Client: A lone proline sits on a strand beside the helices of this site. The target is a putative pre-16S rRNA nuclease from Bacteroidales: MGRIVALDIGRKRTGVAATDILRITPNGLGYQPTGSVADWLKAYAEWEPVDLIVIGKPTQVDGSDSESVKYIEPVVNRLQKILPDIEIVRHDERFTTVLAHRAMIEGGLSKMKRREKGLADEVSAVIILQGFMESRFYQEKYR

The starting minibinder is: QHPPNRDERRLLTLLSIFKIFVRALRRSRARGEIGEEQFRRELGSLERALNAILELMIAKGRATEEQAERIRRAVFQ

Predicted complex (target, then binder):
Amino acid sequence: MGRIVALDIGRKRTGVAATDILRITPNGLGYQPTGSVADWLKAYAEWEPVDLIVIGKPTQVDGSDSESVKYIEPVVNRLQKILPDIEIVRHDERFTTVLAHRAMIEGGLSKMKRREKGLADEVSAVIILQGFMESRFYQEKYR
Amino acid sequence: QHPPNRDERRLLTLLSIFKIFVRALRRSRARGEIGEEQFRRELGSLERALNAILELMIAKGRATEEQAERIRRAVFQ
């Protein structure tokens, strides 16, 4: 059984989270430069079994594409080229069920994000991974 | 052993997030970016924020006092 890895892809930084091999806990793995995150993940996958990559799809509330699409597609294209055997899934962050306590988490994040680059990205990747693991798609296919 | 239910998974996610917060704060202190008094004050704020979330989950029947105590120890120990 391989890990599930979630990426919160931004212009400069990509937050990273991964499950344990039993897929119980979404763990933060820090962040990587967006320009090299695909290569980082290839190196990671050589030592840790990875079955699935989850890409957060940050869409505005009105459903319009965000500018982050320009940073996401090159990463996805690279991942498909260098990791062709690992499935990539897009997860729409607007409908995550984690929202019940998200405002309190974001309050803590607001204080802490000034202390460390990539902190918000890493936390977002954990939230993406949690939301995906609660999704109908995950529950039906991987449970 | 049974797999964790949704509420148990959410508690583990909360643990993961607050460990990230505490890690960042400890790194700032280790790098000399904040002093000891500021570190203690901000660590206390993180502890109060986590406790508020855990108390809310307990009040809604989504966590027990024992689970909350385990989460607190795991984050701040």

Consultant: Every structure and effect here is a computed prediction, untested by experiment. Each candidate carries a binder mutation and is compared with the parent, the best design so far.

Client: Ala24, in the binder's first helix, rests against target Glu116. Is p.Ala24His an upgrade over the parent?

Consultant: No, it's a predicted downgrade. Histidine hydrogen-bonds to target Glu116 and Glu122 and touches Leu119, but binder Arg23 and Arg27 lose their salt bridges to Glu116. The ring probably disrupts that network, despite replacement contacts.

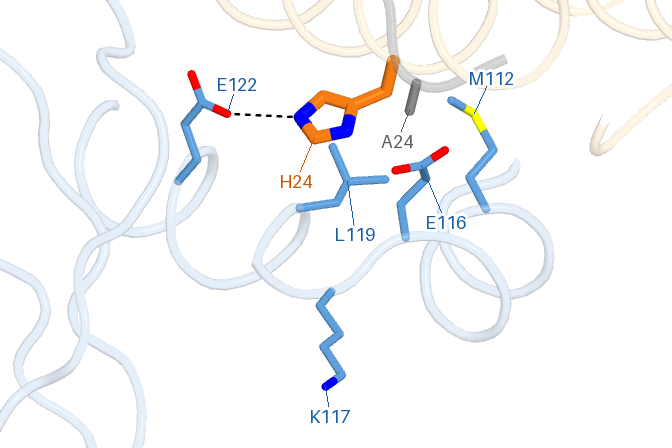
Mutation p.Ala24His, old side chain gray and new orange, with target Glu116, Leu119 and Glu122 in blue. In every panel, a dashed line is a polar contact in that particular model; the text goes by what most predictions agree on, which may be fewer bonds.

Client: Leu56, in the second helix, grazes target Met104. What does p.Leu56Ile mean for binding?

Consultant: Essentially unaltered binding is predicted. Isoleucine meets target His101, but exchanging similar hydrophobic side chains seems to add little.

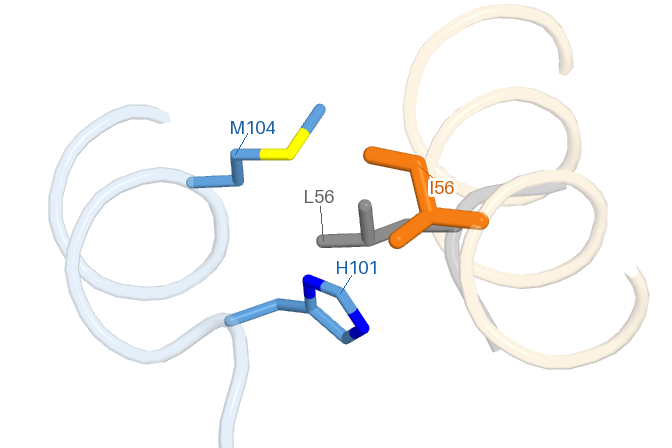
Mutation p.Leu56Ile beside target His101 and Met104.

Client: Ser28, in the first helix, brushes target Arg115. Is p.Ser28Asp an improvement?

Consultant: No, a predicted step backward. Aspartate forms a salt bridge with Arg115, while binder Arg23 and Ala24 lose contact with target Glu116. An added negative charge may sit poorly near that glutamate.

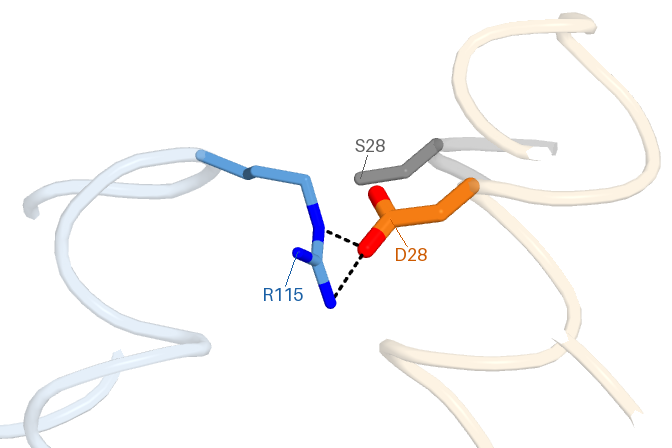
Mutation p.Ser28Asp beside target Arg115.

Client: Ile53, in the second helix, lies against target His101 and Met104. Which way would p.Ile53Phe move binding?

Consultant: It's expected to stay put. Phenylalanine keeps the same partners, so the larger ring apparently offers nothing extra.

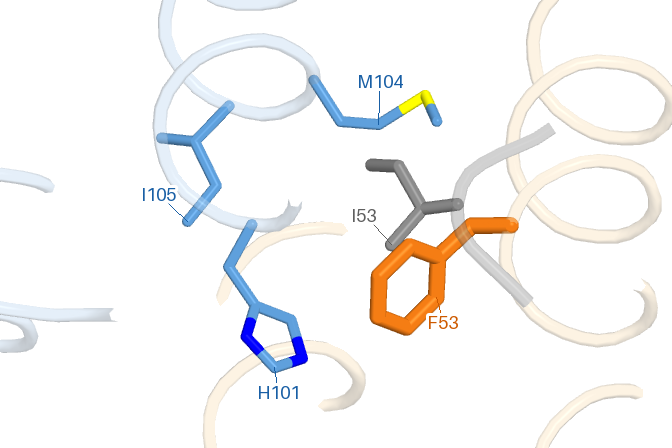
Mutation p.Ile53Phe with target His101, Met104 and Ile105.

Client: Suppose p.Leu56Glu replaces the leucine that skims target Met104. Would that be an upgrade?

Consultant: Yes, a large predicted upgrade, and this becomes the parent. Glutamate forms a salt bridge with target Arg102. Elsewhere, binder Ser28 and Ile34 engage target Arg115, and binder Arg31 pairs with target Glu116, though some other contacts drop away. Since isoleucine makes no difference here, complementary charge is the likely advantage.

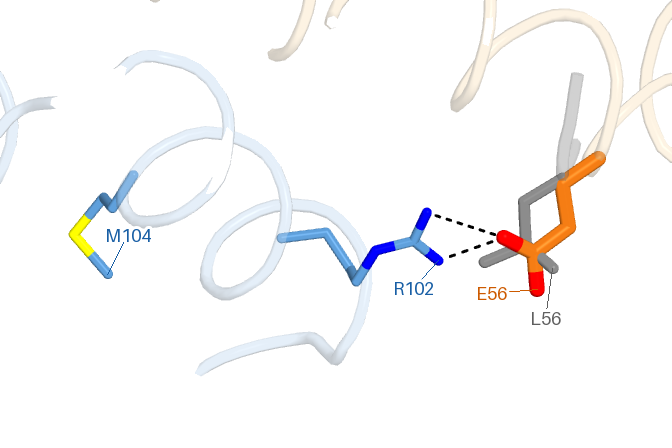
Mutation p.Leu56Glu with target Arg102 and Met104.

Client: In this parent, first-helix Phe18 covers target Ala103 and Gly107. Is p.Phe18His an upgrade?

Consultant: No, a modelled downgrade. Histidine only grazes target Met104, and neighbouring binder Ile17 loses target Ala100, Ala103 and Ile127. A smaller, more polar ring probably covers the alanine and glycine surface less well.

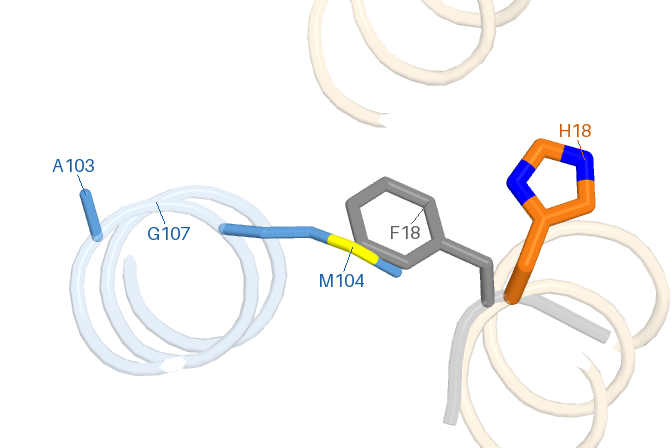
Mutation p.Phe18His with target Ala103, Met104 and Gly107.

Client: Ala52, in the second helix, hardly reaches target Glu106. How would you summarise p.Ala52Lys?

Consultant: Predicted binding is about the same. Lysine forms a salt bridge with Glu106 but also approaches positively charged target Arg102, so attraction and repulsion may cancel.

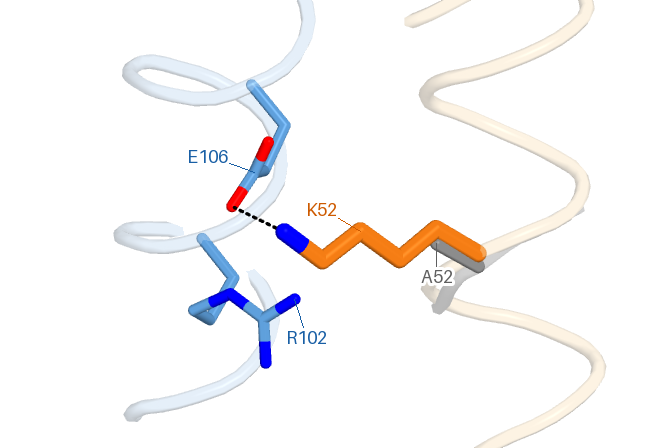
Mutation p.Ala52Lys with target Arg102 and Glu106.

Client: Glu33, in a binder loop, has glancing contact with target Arg115. Does p.Glu33Asn improve on the parent?

Consultant: No, it's a computed step backward. Asparagine finds no stable partner. Losing longer-range attraction to the arginine might matter, but the contacts don't settle it.

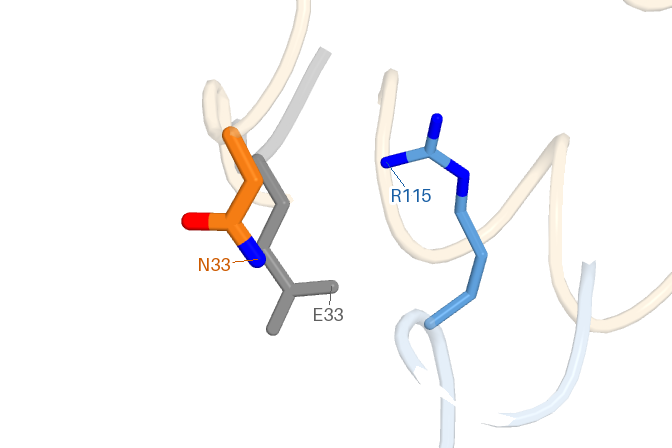
Mutation p.Glu33Asn with target Arg115.

Client: Second-helix Glu42 makes salt bridges with target Lys111 and Arg115. In what direction, if any, would p.Glu42Trp move binding?

Consultant: Sharply downward, in the prediction. Tryptophan merely brushes target Lys111 and Met112. The bridges disappear, as does binder Ser28's hydrogen bond to Arg115. A bulky ring probably fits this charged patch badly.

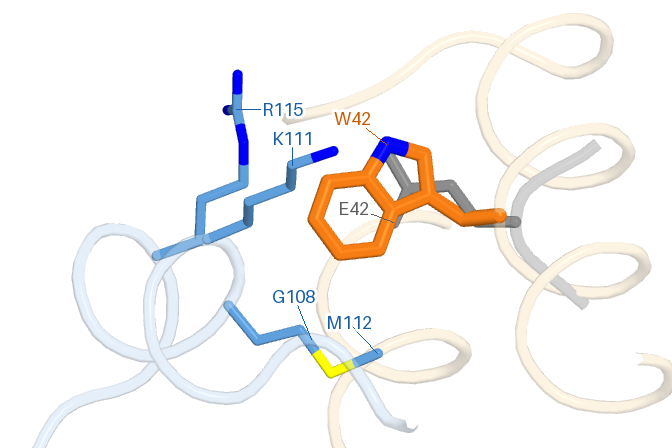
Mutation p.Glu42Trp with target Lys111, Met112 and Arg115.

Client: Arg6, early in the first helix, lightly touches target Glu134. Would swapping in p.Arg6Lys be an upgrade?

Consultant: No, the prediction is more of a wash. Lysine keeps the charge and the marginal contact, which probably explains it.

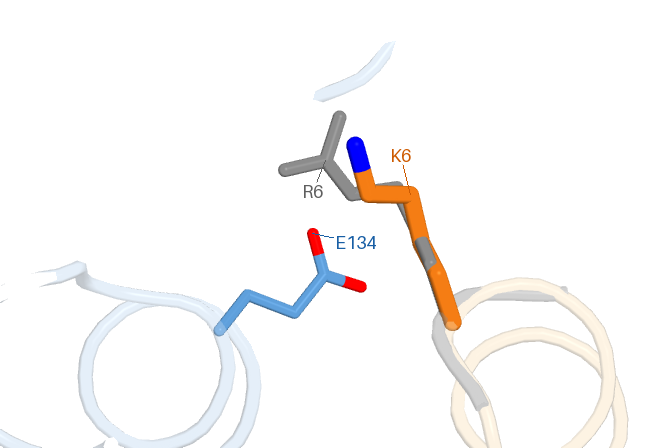
Mutation p.Arg6Lys beside target Glu134.

Client: Binder Arg23, in the first helix, forms a salt bridge with target Glu122. Is p.Arg23Lys an upgrade?

Consultant: No, a predicted sideways move. Lysine holds no lasting target contact, suggesting that this bridge is dispensable in this parent.

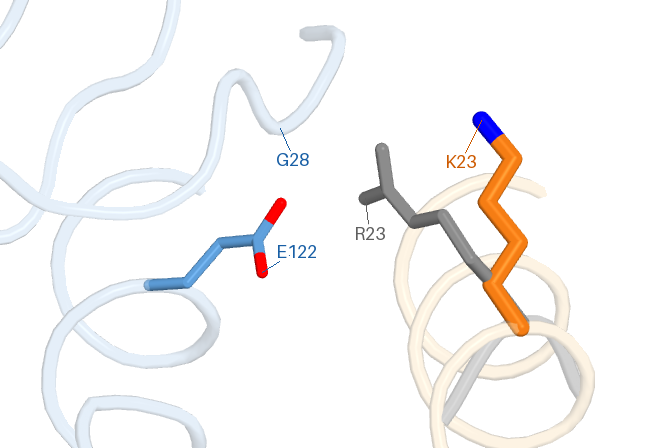
Mutation p.Arg23Lys with target Gly28 and Glu122.

Client: First-helix Arg9 skirts target Arg23, Gln130, Met133 and Gln139. What is the consequence of p.Arg9Trp?

Consultant: Reduced binding is predicted. Tryptophan settles against target Met133 and Glu134, but binder Arg31 loses target Glu116, and binder Ile53 loses target Ala103. Accommodating the large ring may shift the binder unfavorably.

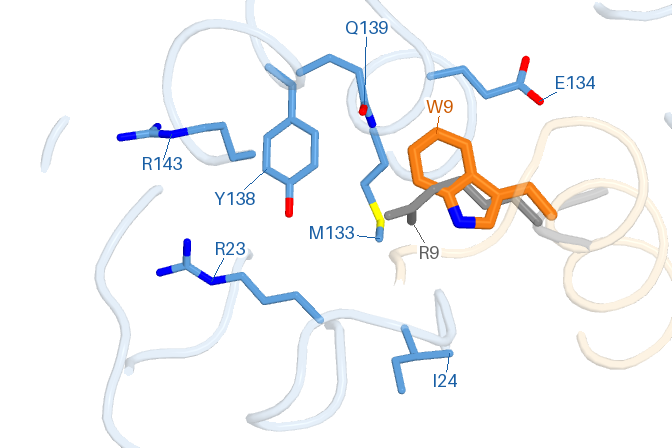
Mutation p.Arg9Trp with target Arg23, Met133, Glu134 and Gln139.

Client: Leu46, in the second helix, sits against target Gly107. Is p.Leu46Ile an improvement?

Consultant: No, it's modelled as on par. Isoleucine contacts target Met112 instead, apparently an even trade in packing.

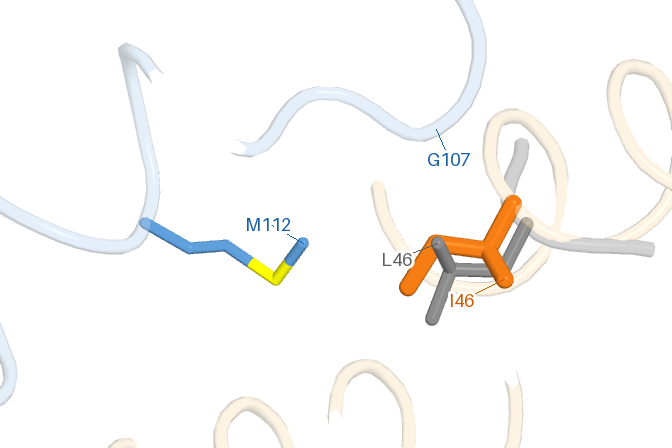
Mutation p.Leu46Ile with target Gly107 and Met112.

Client: Back at Arg9, with its faint contacts around target Gln130 and Met133, which way would p.Arg9Leu move binding?

Consultant: Upward, by prediction, so it joins p.Leu56Glu in the parent. Leucine nestles among target Pro26, Gln130, Met133 and Glu134, and binder Pro3 reaches target Arg143. Given the tryptophan result, a medium-sized hydrophobic side chain seems to suit this spot, where proline and methionine offer nonpolar surface.

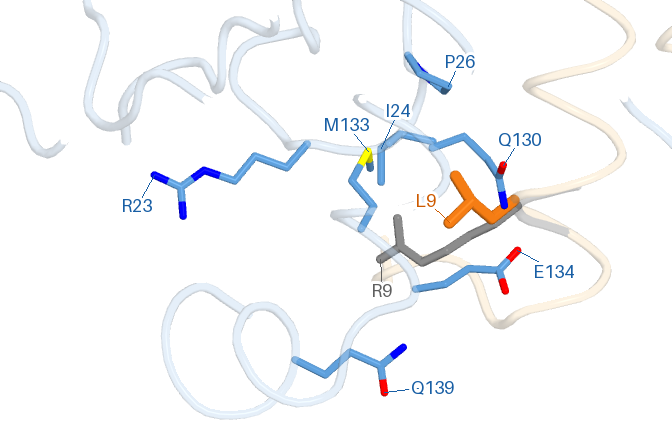
Mutation p.Arg9Leu with target Pro26, Gln130, Met133 and Glu134.

Client: Suppose p.Phe18Tyr replaces the ring lying over target Ala103 and Gly107. Would that be an upgrade?

Consultant: No, it's expected to be a wash. Tyrosine keeps that packing and hydrogen-bonds to those residues' backbone. Unlike histidine, it preserves the coverage, while the new bonds may only repay the cost of taking its hydroxyl out of water.

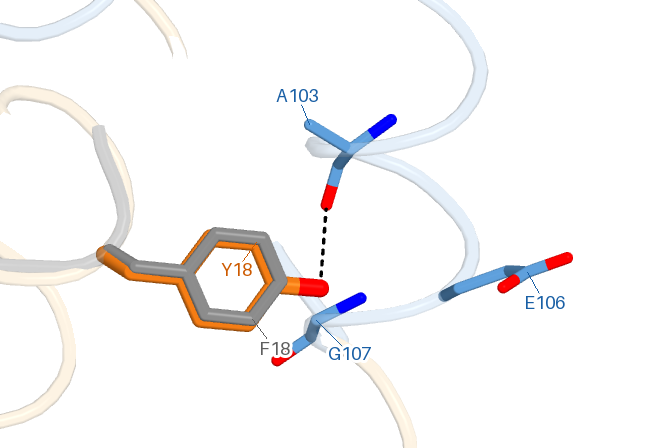
Mutation p.Phe18Tyr with target Ala103, Glu106 and Gly107.

Client: First-helix Ser16 hydrogen-bonds to the backbone of target Pro26. Is p.Ser16Glu an upgrade over the parent?

Consultant: No, a computed sideways move. Glutamate bonds to the backbone of target Gly28 instead and leans on Asn27 and Val126. The new hold on the strand seems to substitute for the old.

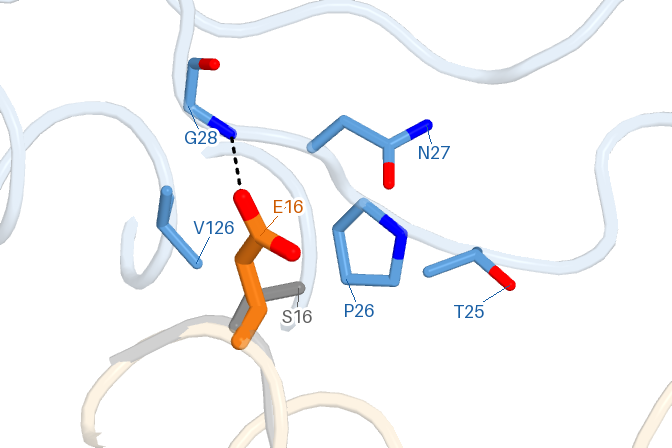
Mutation p.Ser16Glu with target Pro26, Asn27, Gly28 and Val126.

Client: Binder Glu42 still pairs with target Lys111 and Arg115. How would you sum up p.Glu42Asn?

Consultant: Predicted binding is essentially unaltered, although asparagine has no persistent target contact. The salt bridges look dispensable in this parent, so tryptophan's penalty more likely reflects bulk than lost charge.

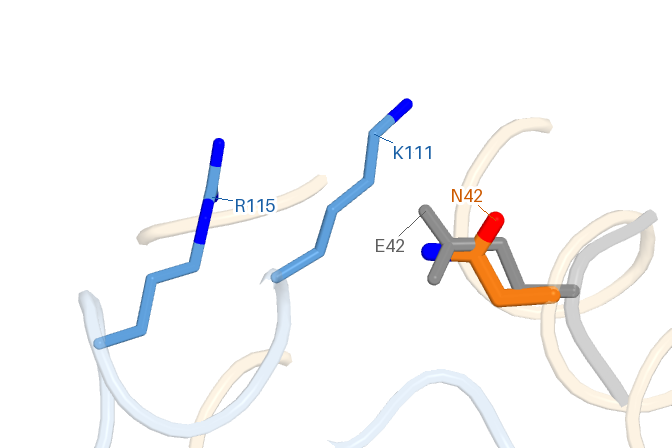
Mutation p.Glu42Asn with target Lys111 and Arg115.

Client: Which candidate is best overall?

Consultant: The one carrying p.Arg9Leu + p.Leu56Glu, which has a confidently modelled interface and is predicted to bind far better than the start: QHPPNRDELRLLTLLSIFKIFVRALRRSRARGEIGEEQFRRELGSLERALNAILEEMIAKGRATEEQAERIRRAVFQ

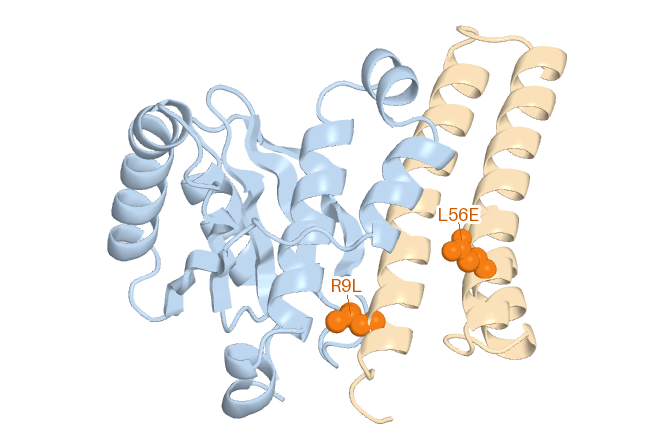
The whole complex, target pale blue and binder pale orange, with the side chains of p.Arg9Leu + p.Leu56Glu as orange spheres.

Client: What does this target want from a binder?

Consultant: The predictions favor an acidic side chain at binder position 56, facing target Arg102, and a medium-sized hydrophobic one at position 9, against target Pro26 and Met133. Position 18 suits phenylalanine or tyrosine over target Ala103 and Gly107.

Binder Ile17, Ile20 and Phe21 supply the modelled hydrophobic centre, across target Met112, Leu119, Val123 and Ile127, though no candidate varies them. Binder positions 6, 16, 23, 46, 52 and 53 tolerate the substitutions tried without gain.

The predictions argue against tryptophan at binder positions 9 or 42, histidine at 18 or 24, aspartate at 28 and asparagine at 33. They also favor judging a new salt bridge or hydrogen bond by its surroundings, since nearby like charges or displaced contacts can cancel its benefit.